Substitutions in an antibody Fv against a Streptomyces polymer-forming cytoskeletal protein

A loop aspartate, surrounded by antibody side chains, marked this site on a polymer-forming cytoskeletal protein from Streptomyces. All structures were modelled, and every binding outcome was predicted from them rather than measured.

Target: MVETNGVHHLLVTVGEHHKLSGMAPKGIRVVSGGHLDLRGVAGRVTVEEGATARIHGMVTGGLYNMGGDVEVYGMVHDGVHDLGETTSRIAPGAVIS

Starting Fv: VH: QVQLQESGPGLVKPSQTLSLTCSFSGFSLSDIYFKAGWIRQPSGKGLEWLAYILGNGRANYNPSLKSRLTISKDTSKNQVSLKITSVTAADTAVYFCARIDTAFFDYWGQGTLVTVSS VL: DIQMTQSTSSLSASVGDRVTITCRASQRVNGALAWYQQKPGKAVKLLIYYASYLESGVPSRFSGSGSGTDYTLTISSLQQEDFATYFCQQSYLSRYTFGQGTKLEIK

The predicted pose of the binder on its target:
């Protein structure tokens, strides 16, 4: 398990279990085998086939689901884009703008 | 290297439609992550966000102006355009286009002055 | 909408001074805030994103801080080229709003 609560100045690639409570302003790419638990703030989030993302925090640059297992509980700007074979699940309290 | 350049009419008469074009180089409008928009600044005043458009064509507008704004993109020309209908003197401003990286305007054009005058 | 207020419209300072510019949001923006520099005849330049993160190529004398509703931009040792107008911008809502600007003038 990887846990971070600091600052990520570059695109963050998640290839294992990763709880992110800090900031990834340049975005996050969740690759096959990766499991993102986002509690903090990210720019763009991309979720590839074979990846998992649970969005509790805030995504400011759109969420792009390329065929992963995605659930949204927090806030997502610029929409949730299901571009692969799976559909993201949006919890009742989530805010999508 | 990303560069943006605005093109506009300079002078527009009241009640006409103001049309602006932003040309991009160093970045493709066919990118699925494309995001860019327009900001204006009346002389001696602050910045006002007008609209942005995403790679898939989805647009978001300043709600105070939404009824008069249309943003569009032409991927083959690598251009983003903005139209403002029914202009008045209050629309006189410098108009900027800018690329948006996530939620922040990271590259701006130099701006183009549009004057609305009888 | 979230109103962004820069209470100081202009500020006079000398080269070498430490300068602080403030920005207040009408509600919490949770660090979704940027600072921009505008000089006449030049493209507007992004300085700080997410309240405290320095954009690539921006000199290290610029820094940002704050949380909730209150944010600051600091220039630790003012240089001749830093005389400009500075704007804050919130992105907590996708309906972006800017502060009115603070003009930094030579004393």
């Amino acid at each position: 398990m990887v846990e971070t609560n600091g600052v990520h100045h570059l695109l963050v690639t998640v290839g294992e279990h990763h709880k992110l409570s800090g900031m990834a302003p340049k975005g996050i790419r969740v690759v096959s085998g990766g499991h993102l638990d986002l509690r903090g703030v990210a720019g763009r989030v991309t979720v590839e086939e074979g990846a998992t993302a649970r969005i509790h925090g805030m995504v400011t640059g759109g969420l792009y689901n390329m065929g992963g297992d995605v659930e949204v509980y927090g806030m997502v700007h610029d929409g949730v884009h299901d571009l692969g074979e799976t559909t993201s699940r949006i919890a009742p309290g989530a805010v999508i703008s | 290297q990303v560069q943006l350049q605005e093109s506009g009419p300079g002078l527009v008469k009241p009640s006409q439609t103001l049309s602006l074009t932003c040309s991009f180089s160093g970045f493709s409008l066919s990118d699925i992550y494309f995001k860019a928009g327009w900001i204006r600044q009346p002389s001696g005043k602050g910045l006002e966000w007008l609209a942005y458009i995403l790679g898939n064509g989805r647009a978001n507008y300043n709600p105070s102006l939404k009824s008069r704004l249309t943003i569009s993109k032409d991927t083959s020309k690598n251009q983003v355009s903005l139209k403002i209908t029914s202009v008045t003197a209050a629309d006189t401003a410098v108009y900027f286009c800018a690329r948006i990286d996530t939620a922040f305007f990271d590259y701006w054009g130099q701006g183009t002055l549009v004057t609305v005058s009888s | 909408d979230i109103q962004m207020t820069q209470s100081t419209s202009s500020l006079s300072a000398s080269v070498g001074d430490r300068v602080t510019i403030t920005c207040r949001a009408s509600q919490r923006v949770n660090g979704a805030l940027a600072w921009y520099q505008q000089k006449p005849g030049k493209a507007v330049k992004l300085l700080i994103y997410y309240a405290s993160y320095l954009e690539s190529g921006v000199p290290s004398r610029f820094s940002g801080s704050g949380s909730g509703t209150d944010y600051t931009l600091t220039i630790s040792s003012l240089q001749q080229e830093d005389f400009a107008t500075y704007f804050c911008q919130q992105s907590y809502l996708s309906r972006y709003t800017f502060g009115q600007g603070t003009k930094l003038e030579i004393k």

Binder residues carry HC (heavy chain) or LC (light chain) and are numbered sequentially along each chain; unprefixed residues are the target's. At the start, the aspartate, D78, met HC K35, HC Y52, HC L54 and HC R58. K26 formed salt bridges with HC D101 and LC E55, while LC tyrosines covered nonpolar patches around P25 and M58.

In round 1, the sequence containing LC Y50W and LC Y92S was predicted to bind far more loosely than the start. LC Y50 had rested on P25 and V41 and hydrogen-bonded to T60, while LC Y92 had covered M58 and M75. The variant could not be placed reliably, and neither substitution could be blamed alone.

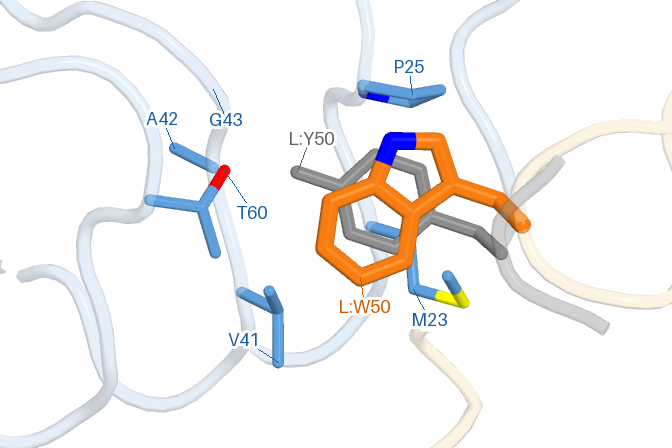
LC Y50W near target P25, V41 and T60, with the old side chain gray, the new one orange and target residues blue. Each close-up shows one of several predicted models, with close polar atoms joined by dashes; only those that persist from model to model count as bonds in the text.

In round 2, the HC L54I and LC Y92W variant outperformed the start in predicted binding and became the current lead. LC W92 kept the tyrosine's contacts with M58 and M75 and its backbone hydrogen bond to H77. HC I54 only grazed D78, where leucine had packed. The broader ring may have suited the flexible methionines, but its contribution was not isolated.

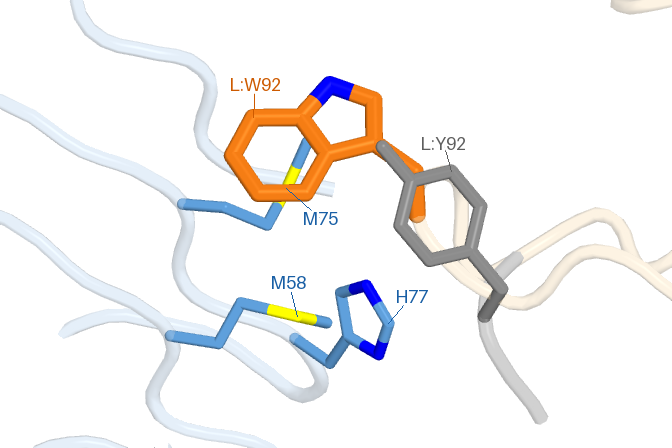
LC Y92W beside target M58, M75 and H77.

With LC Y53L in round 3, computed binding came out far weaker than for the current lead. Leucine lay against V7 and M23 just as tyrosine had, so the contacts did not explain the drop.

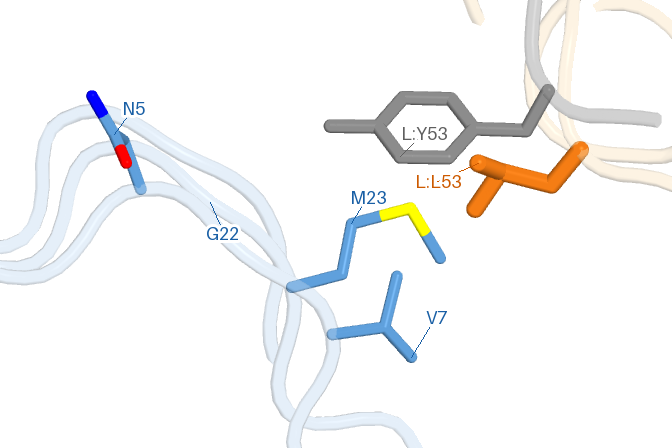
LC Y53L with target N5, V7, G22 and M23.

The round 4 sequence, containing HC R58S and LC Y96H, was predicted to bind much more loosely than the current lead. HC R58 had pressed against D78 and hydrogen-bonded to its backbone, and LC Y96 had brushed H77. Neither replacement held a steady contact. Serine was probably too short to reach, though either change could have contributed.

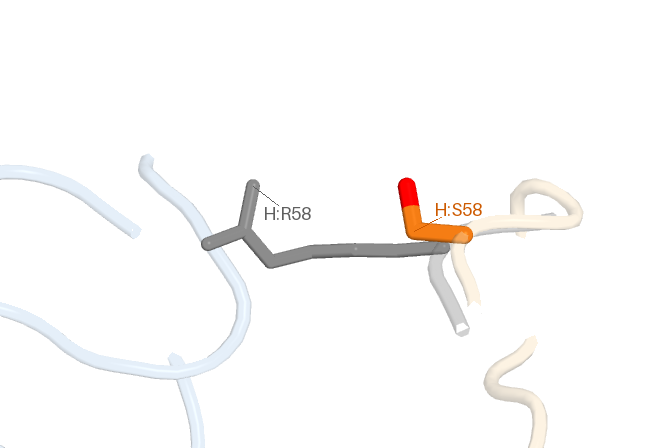
HC R58S, with the old binder laid onto the new pose.

In round 5, the HC A103Y variant's modelled binding fell far below the current lead's. Alanine had just reached T60, and the tyrosine variant gave no dependable pose. There may have been no room for a large ring.

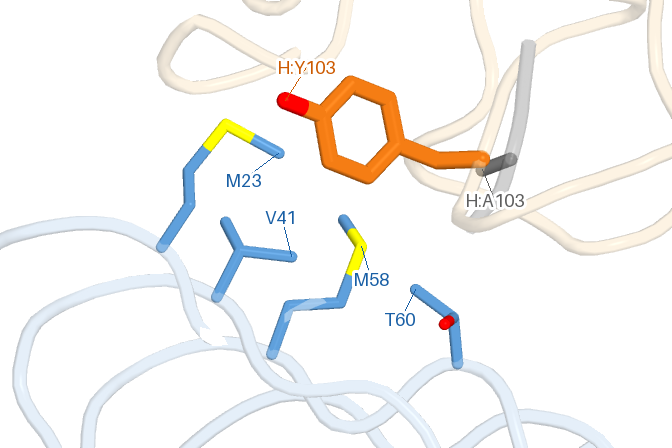
HC A103Y among target M23, V41, M58 and T60.

With LC W92L in round 6, predicted binding came out far weaker than for the current lead. Tryptophan had spanned M58 and M75, whereas the leucine variant's placement was uncertain. Methionines often pack well against aromatic faces, so hydrophobicity alone was perhaps insufficient here.

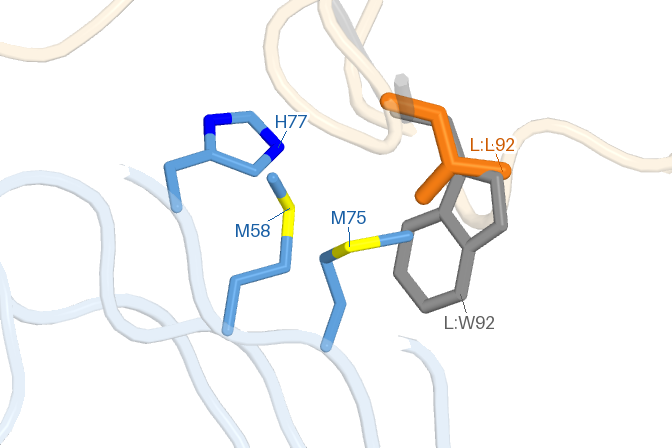
LC W92L laid onto the earlier pose, beside target M58, M75 and H77.

In round 7, the sequence containing LC A32L was predicted to bind more tightly and became the current lead. Alanine had met only M58, while leucine also reached T60, plausibly filling spare space. The backbone hydrogen bond to H77 moved from LC W92 to LC L93, HC Y33 regained a hydrogen bond to T46 seen at the start, and LC Y50 left V41.

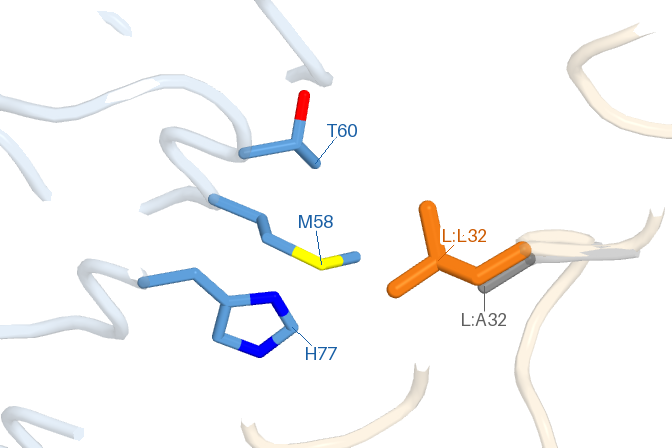
LC A32L near target M58, T60 and H77, with the old binder laid onto the new pose.

The LC Y50R variant of round 8 greatly underperformed the current lead in computed binding. Tyrosine had lain against M23, P25 and T60, hydrogen-bonding to the last. No reliable arrangement emerged with arginine, whose charge probably suited this largely nonpolar patch poorly.

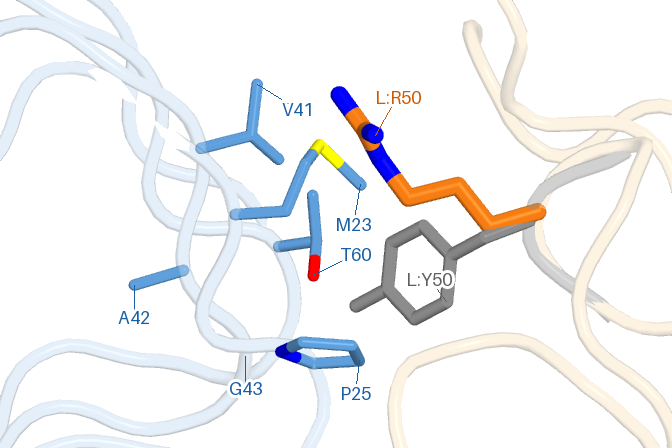
LC Y50R laid onto the earlier pose, near target M23, P25 and T60.

With HC Y33D in round 9, modelled binding came out much weaker than for the current lead. Tyrosine had packed against R44 and Y64 and hydrogen-bonded to T46, but aspartate scarcely reached R44. HC R58 also lost its bond to the D78 backbone. New contacts from HC I32 to Y64 and LC S94 to H77 apparently could not compensate.

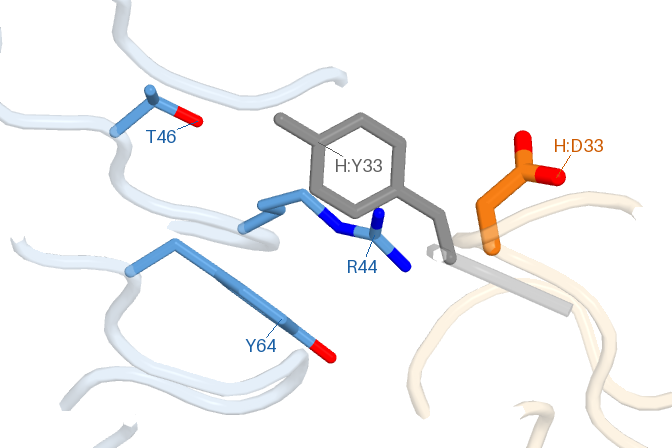
HC Y33D beside target R44, T46 and Y64.

In round 10, the sequence containing HC Y33E and LC S94R was expected to bind far more loosely than the current lead. Glutamate formed a salt bridge with R44 but gave up Y64 and T46. LC R94 leaned on S97, where serine had made a hydrogen bond, and backbone bonds involving D78 and H77 disappeared. The new charge pair, even with gains elsewhere, seemed unable to cover these losses.

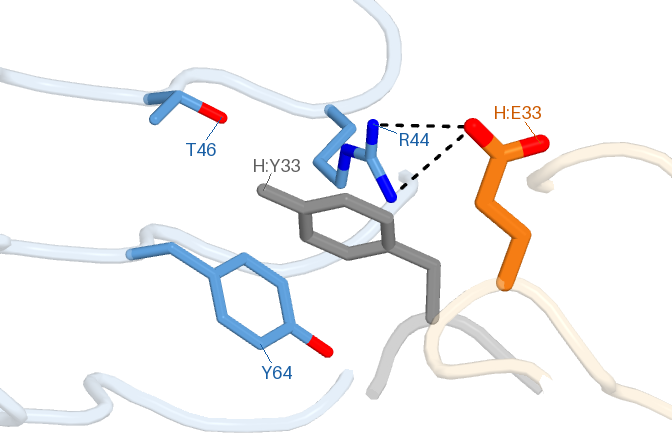
HC Y33E with target R44, T46 and Y64.

In round 11, the LC L32R and LC Y53F variant trailed far behind the current lead in predicted binding. LC L32 had contacted M58 and T60, and LC Y53 had covered V7, M23 and P25. Without a trustworthy pose, the cost of putting a charge beside M58 could not be separated from that of removing a hydroxyl.

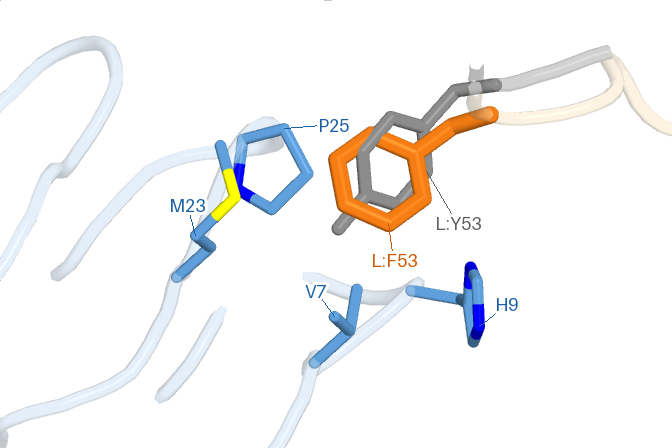
LC Y53F near target V7, H9, M23 and P25.

With HC Y33I and HC N56Q in round 12, computed binding came out far weaker than for the current lead. Isoleucine kept R44 but lost Y64 and T46, and HC T102 came away from G43. Glutamine settled against H81, which asparagine had only skimmed. The missing ring was a plausible cause, though the pairing left this open.

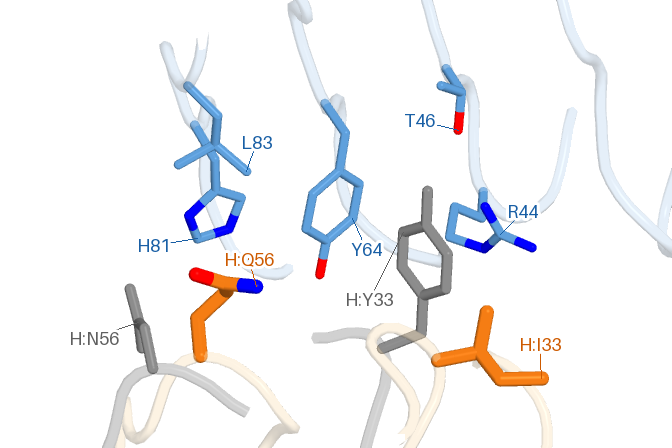
HC Y33I and HC N56Q with target R44, T46, Y64, H81 and L83.

The round 13 sequence, containing HC I32T and LC S94G, was predicted to bind much more loosely than the current lead. HC I32 had lightly touched Y64, M66 and L83, and LC S94 had hydrogen-bonded to S97. The new complex was too uncertain to read. Added polarity at a nonpolar edge or a more flexible loop could have been responsible.

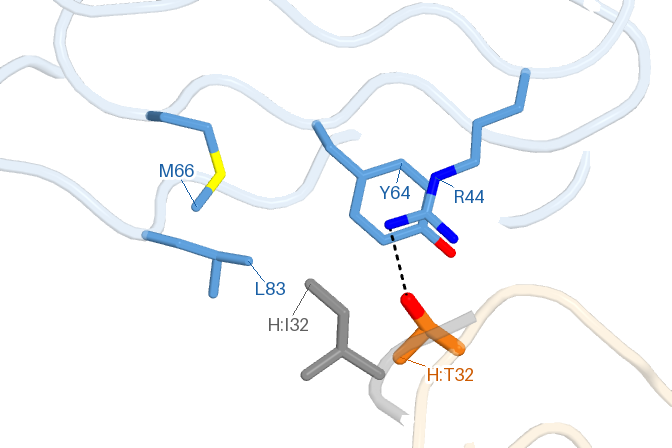
HC I32T near target R44, Y64, M66 and L83.

In round 14, the LC Y53L and LC W92F variant outperformed the current lead in modelled binding and replaced it. LC F92 retained M58 and M75, LC L53 kept V7 and P25 but lost M23, and HC Y33 lost its bond to T46. These contacts did not explain the gain. Since LC Y53L alone had fared badly in round 3, its effect may have depended on LC F92 or LC L32, or the phenylalanine may have outweighed its cost.

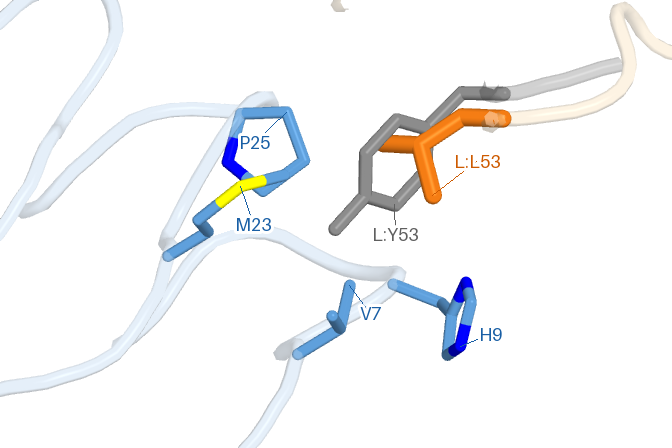
LC Y53L beside target V7, H9, M23 and P25.

With HC Y33L in round 15, predicted binding came out weaker than for the current lead. Leucine stayed on R44 but no longer met Y64, while HC N56 gained a hydrogen bond to H81. The T46 bond was already absent, which pointed to packing against Y64 as the likelier loss.

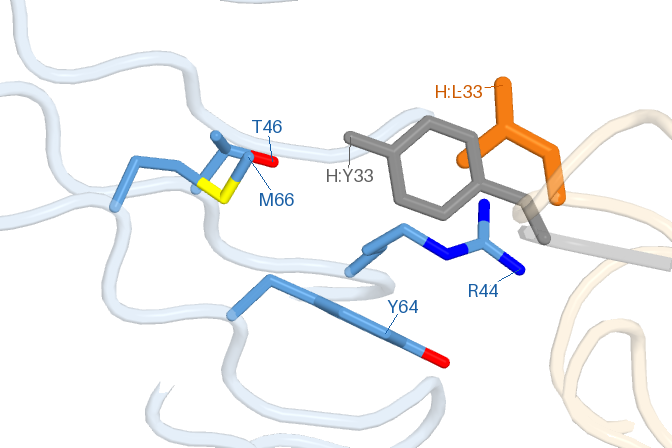
HC Y33L with target R44, T46, Y64 and M66.

In round 16, the sequence containing HC I54T was predicted to bind far more loosely than the current lead. Isoleucine had grazed D78 and H81, and threonine grazed only D78. Elsewhere, HC Y33 bonded to T46, HC N56 bonded to H81 and HC K35 packed against D78, so the contacts left the large drop unexplained.

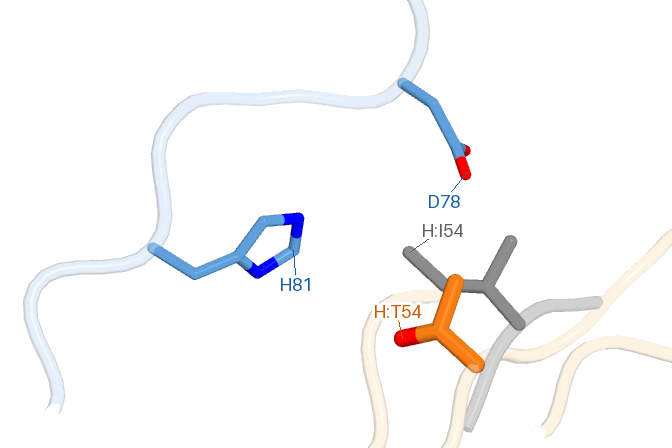
HC I54T near target D78 and H81.

The round 14 design ranked highest, with predicted binding far stronger than the start's and a confidently modelled interface. It differed from the start by HC L54I, LC A32L, LC Y53L and LC Y92F.

Final Fv: VH: QVQLQESGPGLVKPSQTLSLTCSFSGFSLSDIYFKAGWIRQPSGKGLEWLAYIIGNGRANYNPSLKSRLTISKDTSKNQVSLKITSVTAADTAVYFCARIDTAFFDYWGQGTLVTVSS VL: DIQMTQSTSSLSASVGDRVTITCRASQRVNGLLAWYQQKPGKAVKLLIYYASLLESGVPSRFSGSGSGTDYTLTISSLQQEDFATYFCQQSFLSRYTFGQGTKLEIK

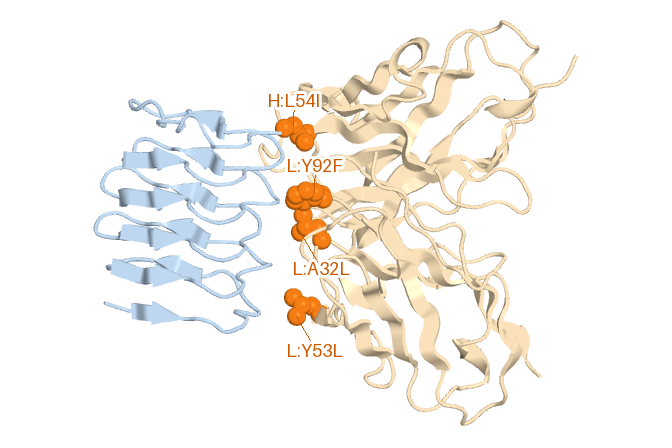
The whole final complex, with the target pale blue, the binder pale orange and side chains that differ from the start as orange spheres.

The predictions favored aromatic side chains at three places: tyrosine at HC 33 across R44 and Y64, tyrosine at LC 50 against M23, P25 and T60, and phenylalanine or tryptophan at LC 92 over M58 and M75. They preferred leucine to alanine at LC 32 and isoleucine to threonine at HC 54, while leucine at LC 53 did well only alongside LC L32 and LC F92. The best design also kept HC K35, HC Y52 and HC R58 as polar partners for D78, and HC D101 opposite K26, although none was varied alone. The predictions argued against trading the three rings for aliphatic or charged side chains, even an acid facing R44, and against a bulky ring at HC 103.